Shaping a minibinder against a leucine-binding protein domain

The surface this binder covers is a patch of beta strands bordered by helices and loops, with greasy and charged side chains lying close together. It belongs to a leucine-binding protein domain-containing protein from a Deltaproteobacteria bacterium.

Target sequence: MINFIRQGKEMGFFNGDFEVLISLGGTTEVSYALKEKMPEGLWVGTRYWFLANDSAINKKFREGYFRRFSQYPSYNAHGAYGAVRTYKAAVEKAETMDKEAVVKAMEGLSIELPVGRITIRPEDHQAVTDACWGKTAADPDYPIRILKPARVFRGKKITPSVEEAGCK

Starting binder, 77 residues: SNYRVFPSEESIVFFLLPNGILKIKDLDTMEVLKTVDLKELLETKGSATIDVEKLSGEIKTVTIIVDEDGNVIILIR

Folding the sequences together gives this model.
């Protein structure tokens, strides 16, 4: 990704002639690595953006993460957090730690996460989750480029159907 | 379930499925506008340019880039 950003700047891709679409799950990590070299005006899509919403769970997650690590949480940090929270909820629903029972309990499970409410689709265990799309910008209140503006796309709308997820 | 989603400002959305099939859909209706097999491009790297007709009838030129690291970037003109 870093090499593409450098080449794209040299080729003029980020001068406004194109809409540039990058699925950048590691947006926070790339922004920390590049710092002031991260381009402004880059449109990116990510599954978790720490400023995408101001829910109580998201505020607690990003503030607690920042206190512990002195960095804002990435998509990967959210993924690890969400996996633990989802497993805990599945164990509580199953009332046992038996692996097969827990997997069964995950089917159709809906829980609140920092990204928003997610649902585990029974047919293929796909998490149906929102995604964020936004434009990179400098902000004096943050040590990295942030997304301004940012839009949230609802998971029910953008998650491939069960048929599509299995298609050849 | 290792798919990738590329939303856009052009009222279209790109879904890259794990099998290398790219589906391009209308953002509002989710109607498939075009299906592109990217398996060869994902292996050889480089770029491909296609036209996509939106439901409005407007045609957008789309360039799909796969860099040497396997990253997929989509340009819309």
């Amino acid at each position: 990704m870093i090499n593409f950003i450098r080449q794209g700047k040299e080729m003029g891709f980020f001068n406004g002639d194109f809409e540039v679409l990058i699925s950048l799950g590691g947006t926070t990590e790339v922004s920390y690595a590049l710092k002031e070299k991260m381009p402004e005006g880059l449109w990116v899509g990510t599954r978790y953006w720490f400023l995408a919403n101001d829910s109580a769970i998201n505020k607690k997650f990003r503030e607690g993460y920042f206190r512990r690590f002195s960095q804002y949480p990435s998509y990967n940090a959210h993924g690890a957090y969400g996996a633990v929270r989802t497993y805990k909820a599945a164990v509580e629903k199953a009332e046992t730690m038996d692996k097969e029972a827990v997997v069964k309990a995950m089917e159709g499970l809906s829980i609140e996460l920092p990204v928003g409410r997610i649902t585990i689709r029974p047919e293929d265990h796909q998490a149906v989750t929102d995604a964020c799309w936004g434009k990179t910008a400098a902000d004096p209140d943050y040590p990295i480029r942030i997304l301004k503006p940012a839009r949230v796309f609802r998971g029910k709308k953008i998650t491939p159907s069960v048929e599509e997820a299995g298609c050849k | 379930s290792n798919y990738r989603v590329f939303p856009s400002e052009e009222s279209i959305v790109f879904f890259l499925l794990p099998n290398g099939i790219l589906k391009i859909k209308d953002l509002d209706t989710m109607e498939v506008l075009k299906t592109v097999d990217l398996k060869e491009l994902l292996e050889t790297k480089g770029s491909a340019t296609i036209d996509v007709e939106k439901l409005s009838g407007e045609i957008k030129t789309v360039t799909i880039i796969v860099d040497e690291d396997g990253n997929v970037i989509i340009l819309i003109r």

All structures and outcomes here are computed, so each verdict reflects a predicted interface and not a measured affinity. Mutations are always in the binder, and each variant is compared with the parent, the best design so far.

We need a binder at least as good as the starting design. Does the F15R, L27A variant clear that bar?

Result: No, it is predicted to fall short. In the parent, F15 on the second strand rests against target I158 and P160, while loop residue L27 meets target F153 and K157. The variant cannot be placed reliably on the target, so lost hydrophobic contact is only a plausible explanation.

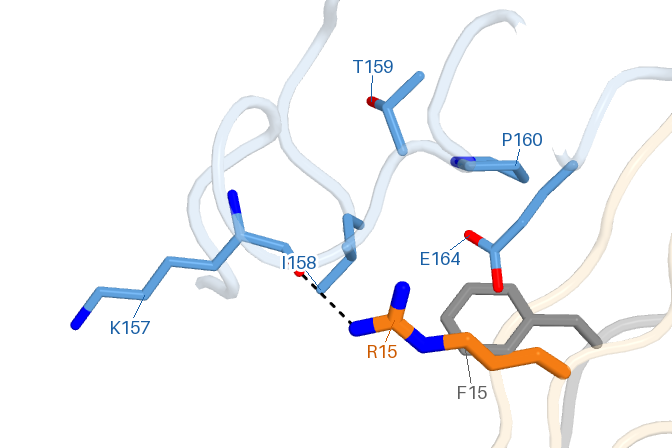
F15R, with the old side chain in gray, the new one in orange, and target residues including I158, P160 and E164 in blue. Each close-up shows one of several predicted models, with close polar atoms joined by dashes; the text follows the consensus of the predictions, so the two can differ.

Should D28E with L75M be considered a gain-of-binding variant?

Result: No, predicted binding is about the same, and the parent stays. The longer acid at loop position 28 keeps the salt bridge to target K157. On the last strand, methionine still touches target F18 and trades target V20 for F13. Both mutations preserve the local chemistry.

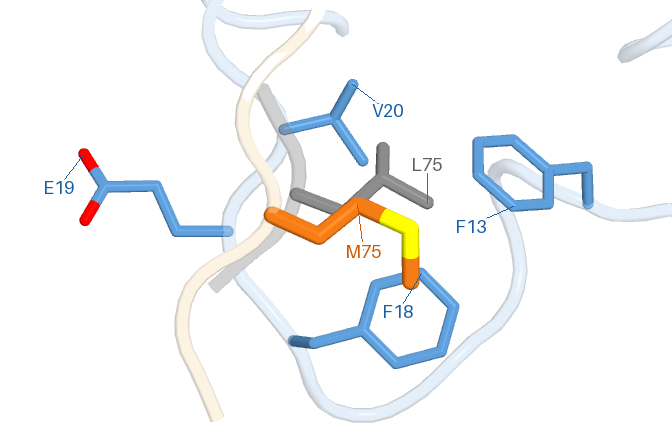
L75M beside target F13, F18 and V20.

If F6V and I73F were made, would you expect a stronger or weaker binder?

Result: Weaker, by prediction. The parent's F6, on the first strand, lies across target L21, I22 and S23, and I73 on the last strand meets target F4 and I22. Shrinking one and enlarging the other may spoil the fit, but there is no dependable model of the new contacts.

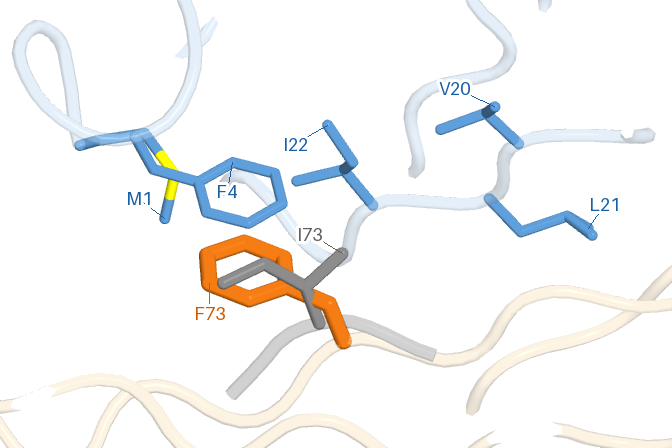
I73F near target M1, F4 and I22.

Do P7I and L16Y give this binder better predicted affinity than the parent has?

Result: Yes, far better, and this variant becomes the parent. Like proline, isoleucine at position 7 lies against target W133 and F153, but its backbone hydrogen bond goes to target W43 instead of W133. Nearby, binder F6 reaches target W133, S8 hydrogen bonds to target E19, and E9 forms a salt bridge with target K135, though F6 and E9 give up some other contacts. Removing proline's constraint may let the first strand settle better. Position 16 has no lasting target contact either way, but its share is untested.

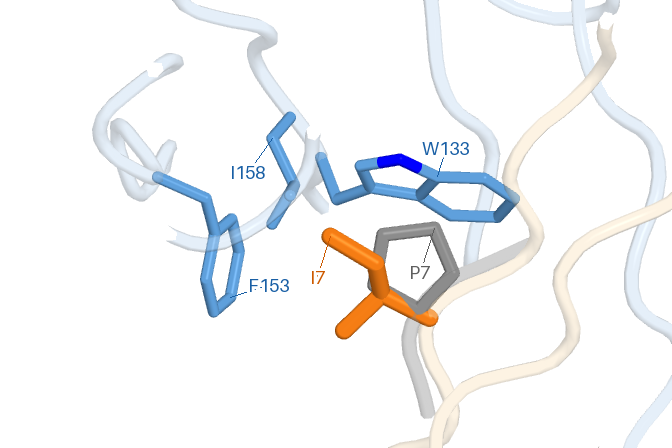
P7I with target W133, F153 and I158.

Would V5I and E10D be likely to compromise the binder's hold?

Result: Unlikely; the predicted hold stays about the same, and neither is kept. First-strand I5 touches target I158 as valine does and adds a backbone hydrogen bond to target S23. Loop residue E10 sits near the like-charged target E19, which the shorter aspartate only grazes. These apparent gains bring no clear benefit.

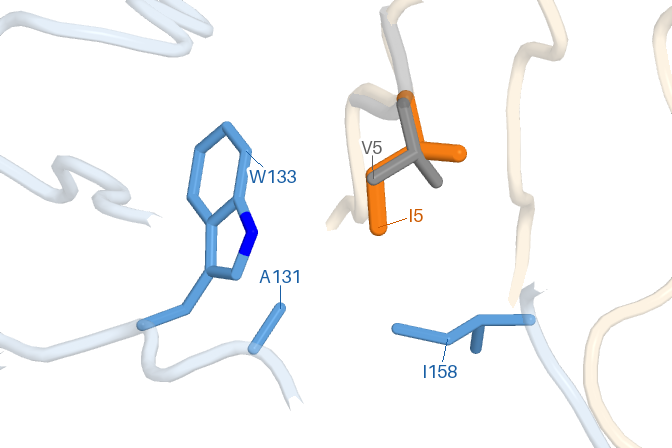
V5I with target A131, W133 and I158.

Is D28G with M30L a neutral change as far as binding goes?

Result: Yes, it is predicted to be neutral, so the parent stays. Position 28 hardly reaches target K157 before or after. Leucine gives up most of M30's contact with that lysine, and binder L27 loses its backbone hydrogen bond to it. This loop's grip on target K157 seems to matter little.

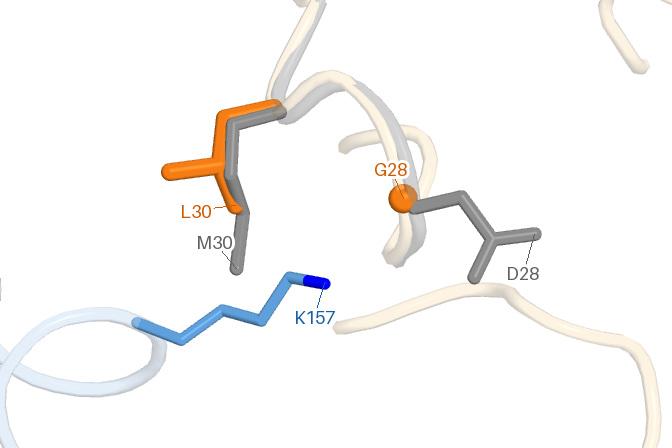
M30L and D28G beside target K157.

Does the Y3E, E9F variant at least match the parent?

Result: No, its predicted binding is poorer. Loop residue Y3 hydrogen bonds to target R47 and nestles among target R47, Q126, T159 and P160; glutamate offers only a salt bridge to that arginine. In the loop after the first strand, F9 touches target E19 and L21 but loses the salt bridge to target K135 and the backbone bond to target E19. Either mutation could be responsible.

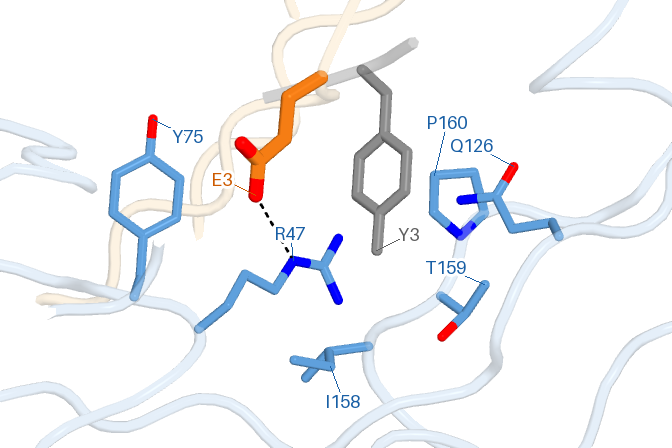
Y3E among target R47, Q126, T159 and P160.

Does S1Q with E9V count as a gain in binding?

Result: No, it is predicted to lose binding. The terminal residue only skims the target in either form. V9 keeps the backbone bond to target E19 and the contact with target W43 but cannot pair with target K135, making that missing salt bridge the likeliest cause.

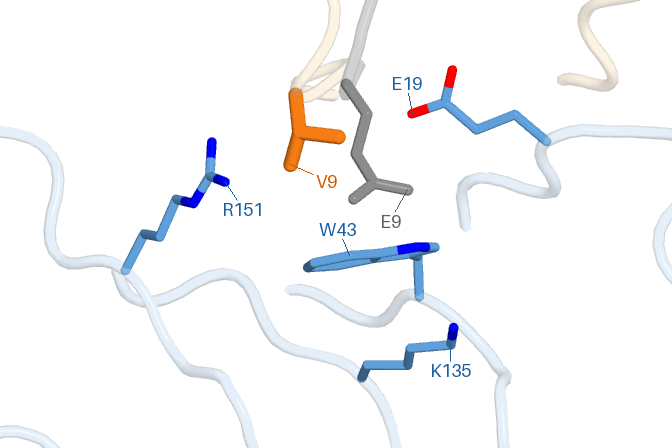
E9V with target E19, W43, K135 and R151.

With Y3H and E9F, would you call the binder stronger or weaker?

Result: Far weaker, in the prediction. Histidine retains target P160 but loses tyrosine's contacts with target R47, Q126 and T159. F9 keeps the backbone bond to target E19 and touches target W43, without the charge that suits target K135. Losses at both ends of the first strand probably add up.

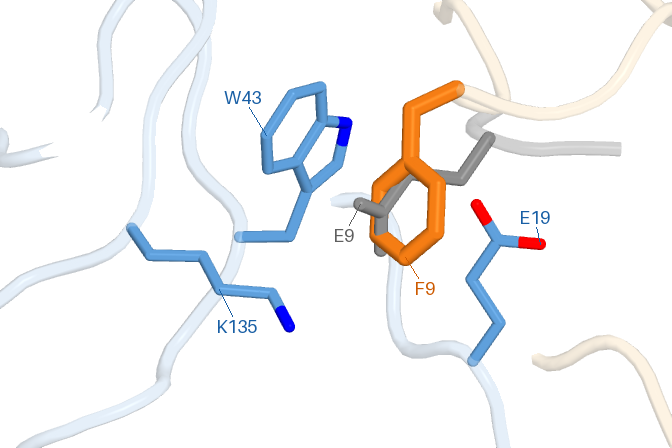
E9F beside target E19, W43 and K135.

Do R4S and F6Y improve on the parent's predicted affinity?

Result: No, it is about equal, and the parent stays. Position 4, on the first strand, only brushes target S23 as arginine or serine. Tyrosine covers target L21, S23 and W133 just as phenylalanine does, suggesting that either ring serves.

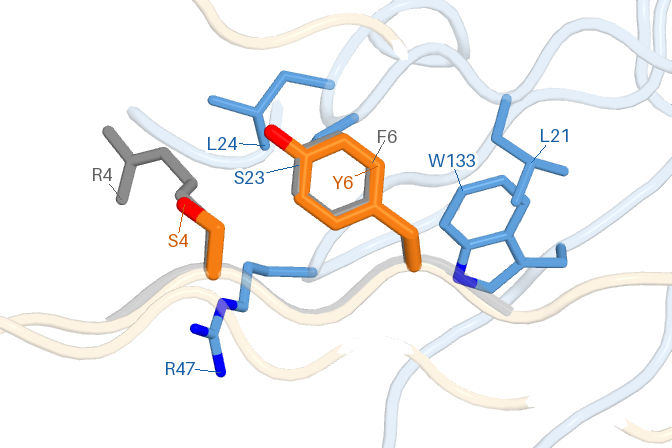
F6Y and R4S with target L21, S23, R47 and W133.

Would I7T and I76M loosen the hold on the target?

Result: Yes, the predicted hold weakens greatly. Threonine still meets target W133 and F153, but the backbone bond to target W43 disappears, as does the one between binder E9 and target E19. M76 preserves the last strand's backbone pairing with target E19. A small polar residue against aromatic rings is the more likely culprit, though it is not tested alone.

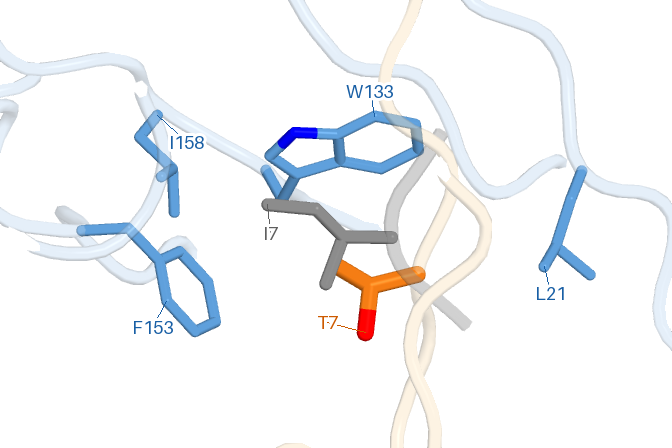
I7T with target L21, W133, F153 and I158.

Is the L17K, I74Y variant neutral for binding?

Result: No, it is predicted to be detrimental. Second-strand L17 leans on target P160 and E164, whereas lysine leaves the proline and makes no salt bridge to the glutamate. Y74 keeps both the backbone pairing and the side-chain contact with target L21. Lost contact at position 17 may explain the decline, along with the loss of binder S8's hydrogen bond to target E19.

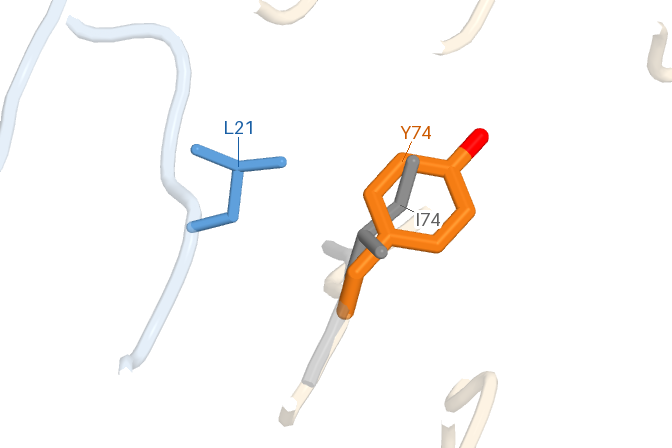
I74Y beside target L21.

The parent again sets the bar. Does Y3L with F14E clear it?

Result: No, it is predicted to fall short. Leucine keeps only target P160 from tyrosine's surroundings. On the second strand, F14 rests on target L21, while glutamate finds no stable partner. Both mutations remove an aromatic ring from the interface, and their costs cannot be separated.

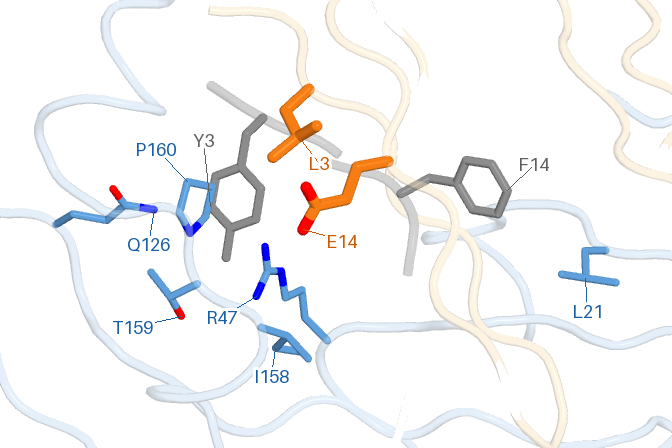
Y3L and F14E with target L21, R47, Q126 and P160.

Should I7L with F15Y be called a gain-of-binding variant?

Result: No, it shows a large predicted loss. Leucine still touches target W133 and F153, but its backbone bond returns to target W133, as with proline, and binder S8 loses its bond to target E19. Y15 keeps its contacts and adds a hydrogen bond to the backbone of target I158. Isoleucine's particular shape may set the first strand's position, although the new hydroxyl at 15 could also carry a cost.

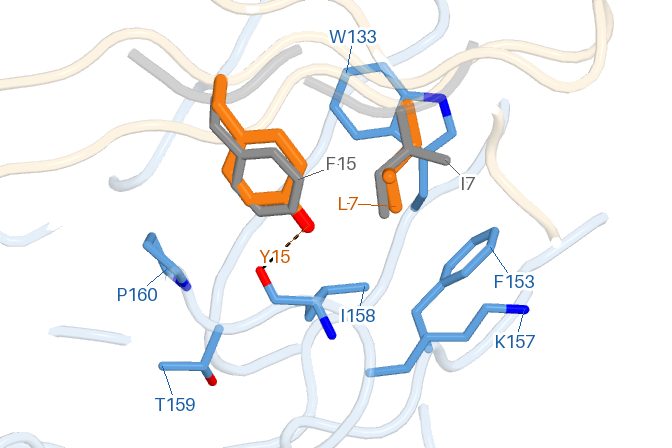
I7L and F15Y with target W133, F153, I158 and P160.

If F6Y and L75Q were made together, would the binder be stronger or weaker?

Result: Stronger, by prediction, and this variant becomes the parent. Y6 keeps the same target partners as F6. Q75 stays against target F18 but leaves target V20, and binder I65 gains contact with target F13. Since F6Y is neutral alongside R4S, L75Q or the combination may be responsible, but the contacts do not clearly explain the gain.

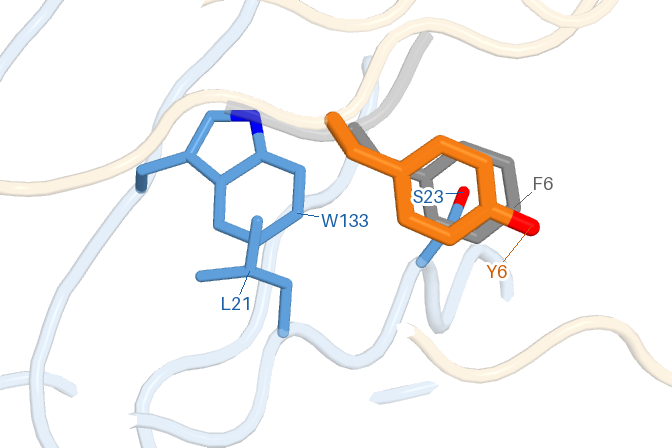
F6Y against target L21, S23 and W133.

Do E9F and N71F offer better predicted affinity than this parent?

Result: No, poorer. Position 71, on the last strand, touches target M1 with either side chain. F9 holds on to target E19 and W43 but again forfeits the salt bridge to target K135, the probable source of the loss.

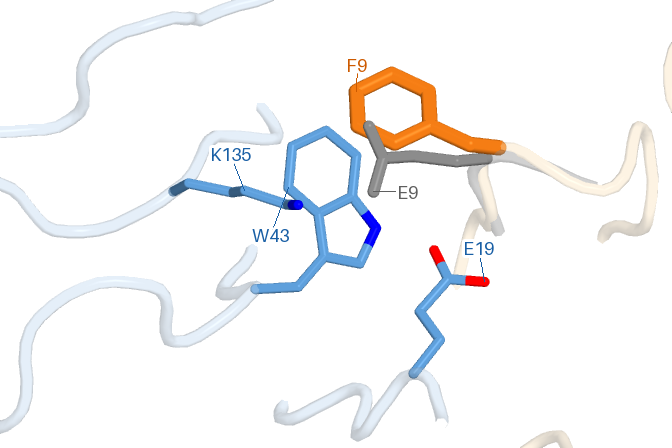
E9F near target E19, W43 and K135.

Would R4D and E58K be likely to compromise the hold?

Result: Unlikely; the hold is predicted to tighten, and both mutations are carried forward. Where arginine only brushes target S23, the short aspartate hydrogen bonds to it, which serine at this position does not do. Position 58, on the sixth strand, makes no consistent target contact. The new bond is a reasonable explanation, though an indirect effect of E58K remains possible.

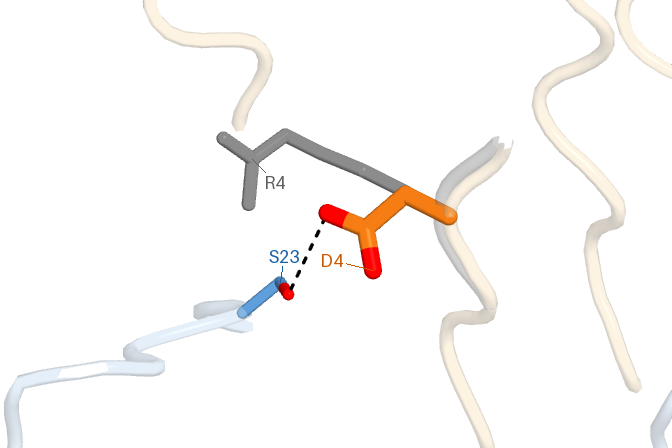
R4D beside target S23.

Is V5T with F14R a neutral change?

Result: No, it is predicted to be highly detrimental. Threonine loses valine's contact with target I158. Arginine leaves target L21 to reach target I158, P160 and E164, gaining a hydrogen bond and a salt bridge. Meanwhile binder Y3 and D4 lose their hydrogen bonds to target R47 and S23. The new polar contacts apparently cannot repay those losses.

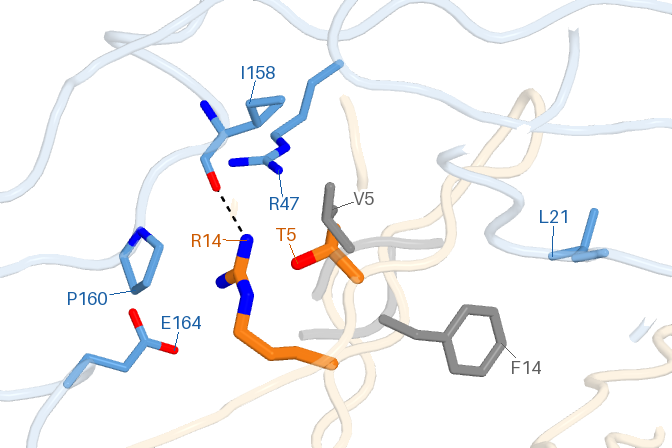
F14R and V5T with target L21, I158, P160 and E164.

The best design overall is the parent produced by R4D and E58K, which also carries P7I, L16Y, F6Y and L75Q. It is predicted to bind far better than the starting design, with a confidently modelled interface.

Final binder: SNYDVYISEESIVFFYLPNGILKIKDLDTMEVLKTVDLKELLETKGSATIDVEKLSGKIKTVTIIVDEDGNVIIQIR

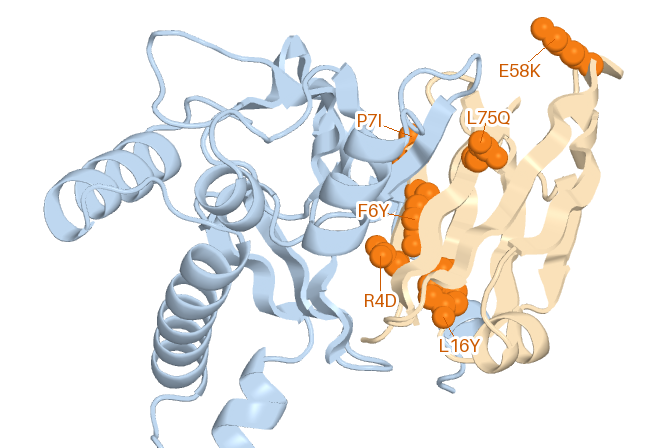
The whole final complex, with the target in pale blue, the binder in pale orange and the side chains that differ from the start as orange spheres.

The predictions favor a binder whose last strand pairs, through I74 and I76, with the backbone of target L21 and E19, and whose first strand and flanking loops fit the neighbouring surface closely. That means tyrosine at 3 for target R47 and P160, aspartate at 4 for target S23, an aromatic ring at 6 over target L21, isoleucine at 7 against target W133 and F153, and glutamate at 9 for target K135. Hydrophobic residues at 5, 14, 15 and 17 cover target L21, I158 and P160. Because the mutations come in pairs, these individual preferences are inferences.

Binder positions 10, 28, 30 and 75 appear more forgiving. The predictions argue against putting charges at 14, 15 or 17, replacing tyrosine at 3, making position 9 hydrophobic, or assuming that leucine or threonine can stand in for isoleucine at 7.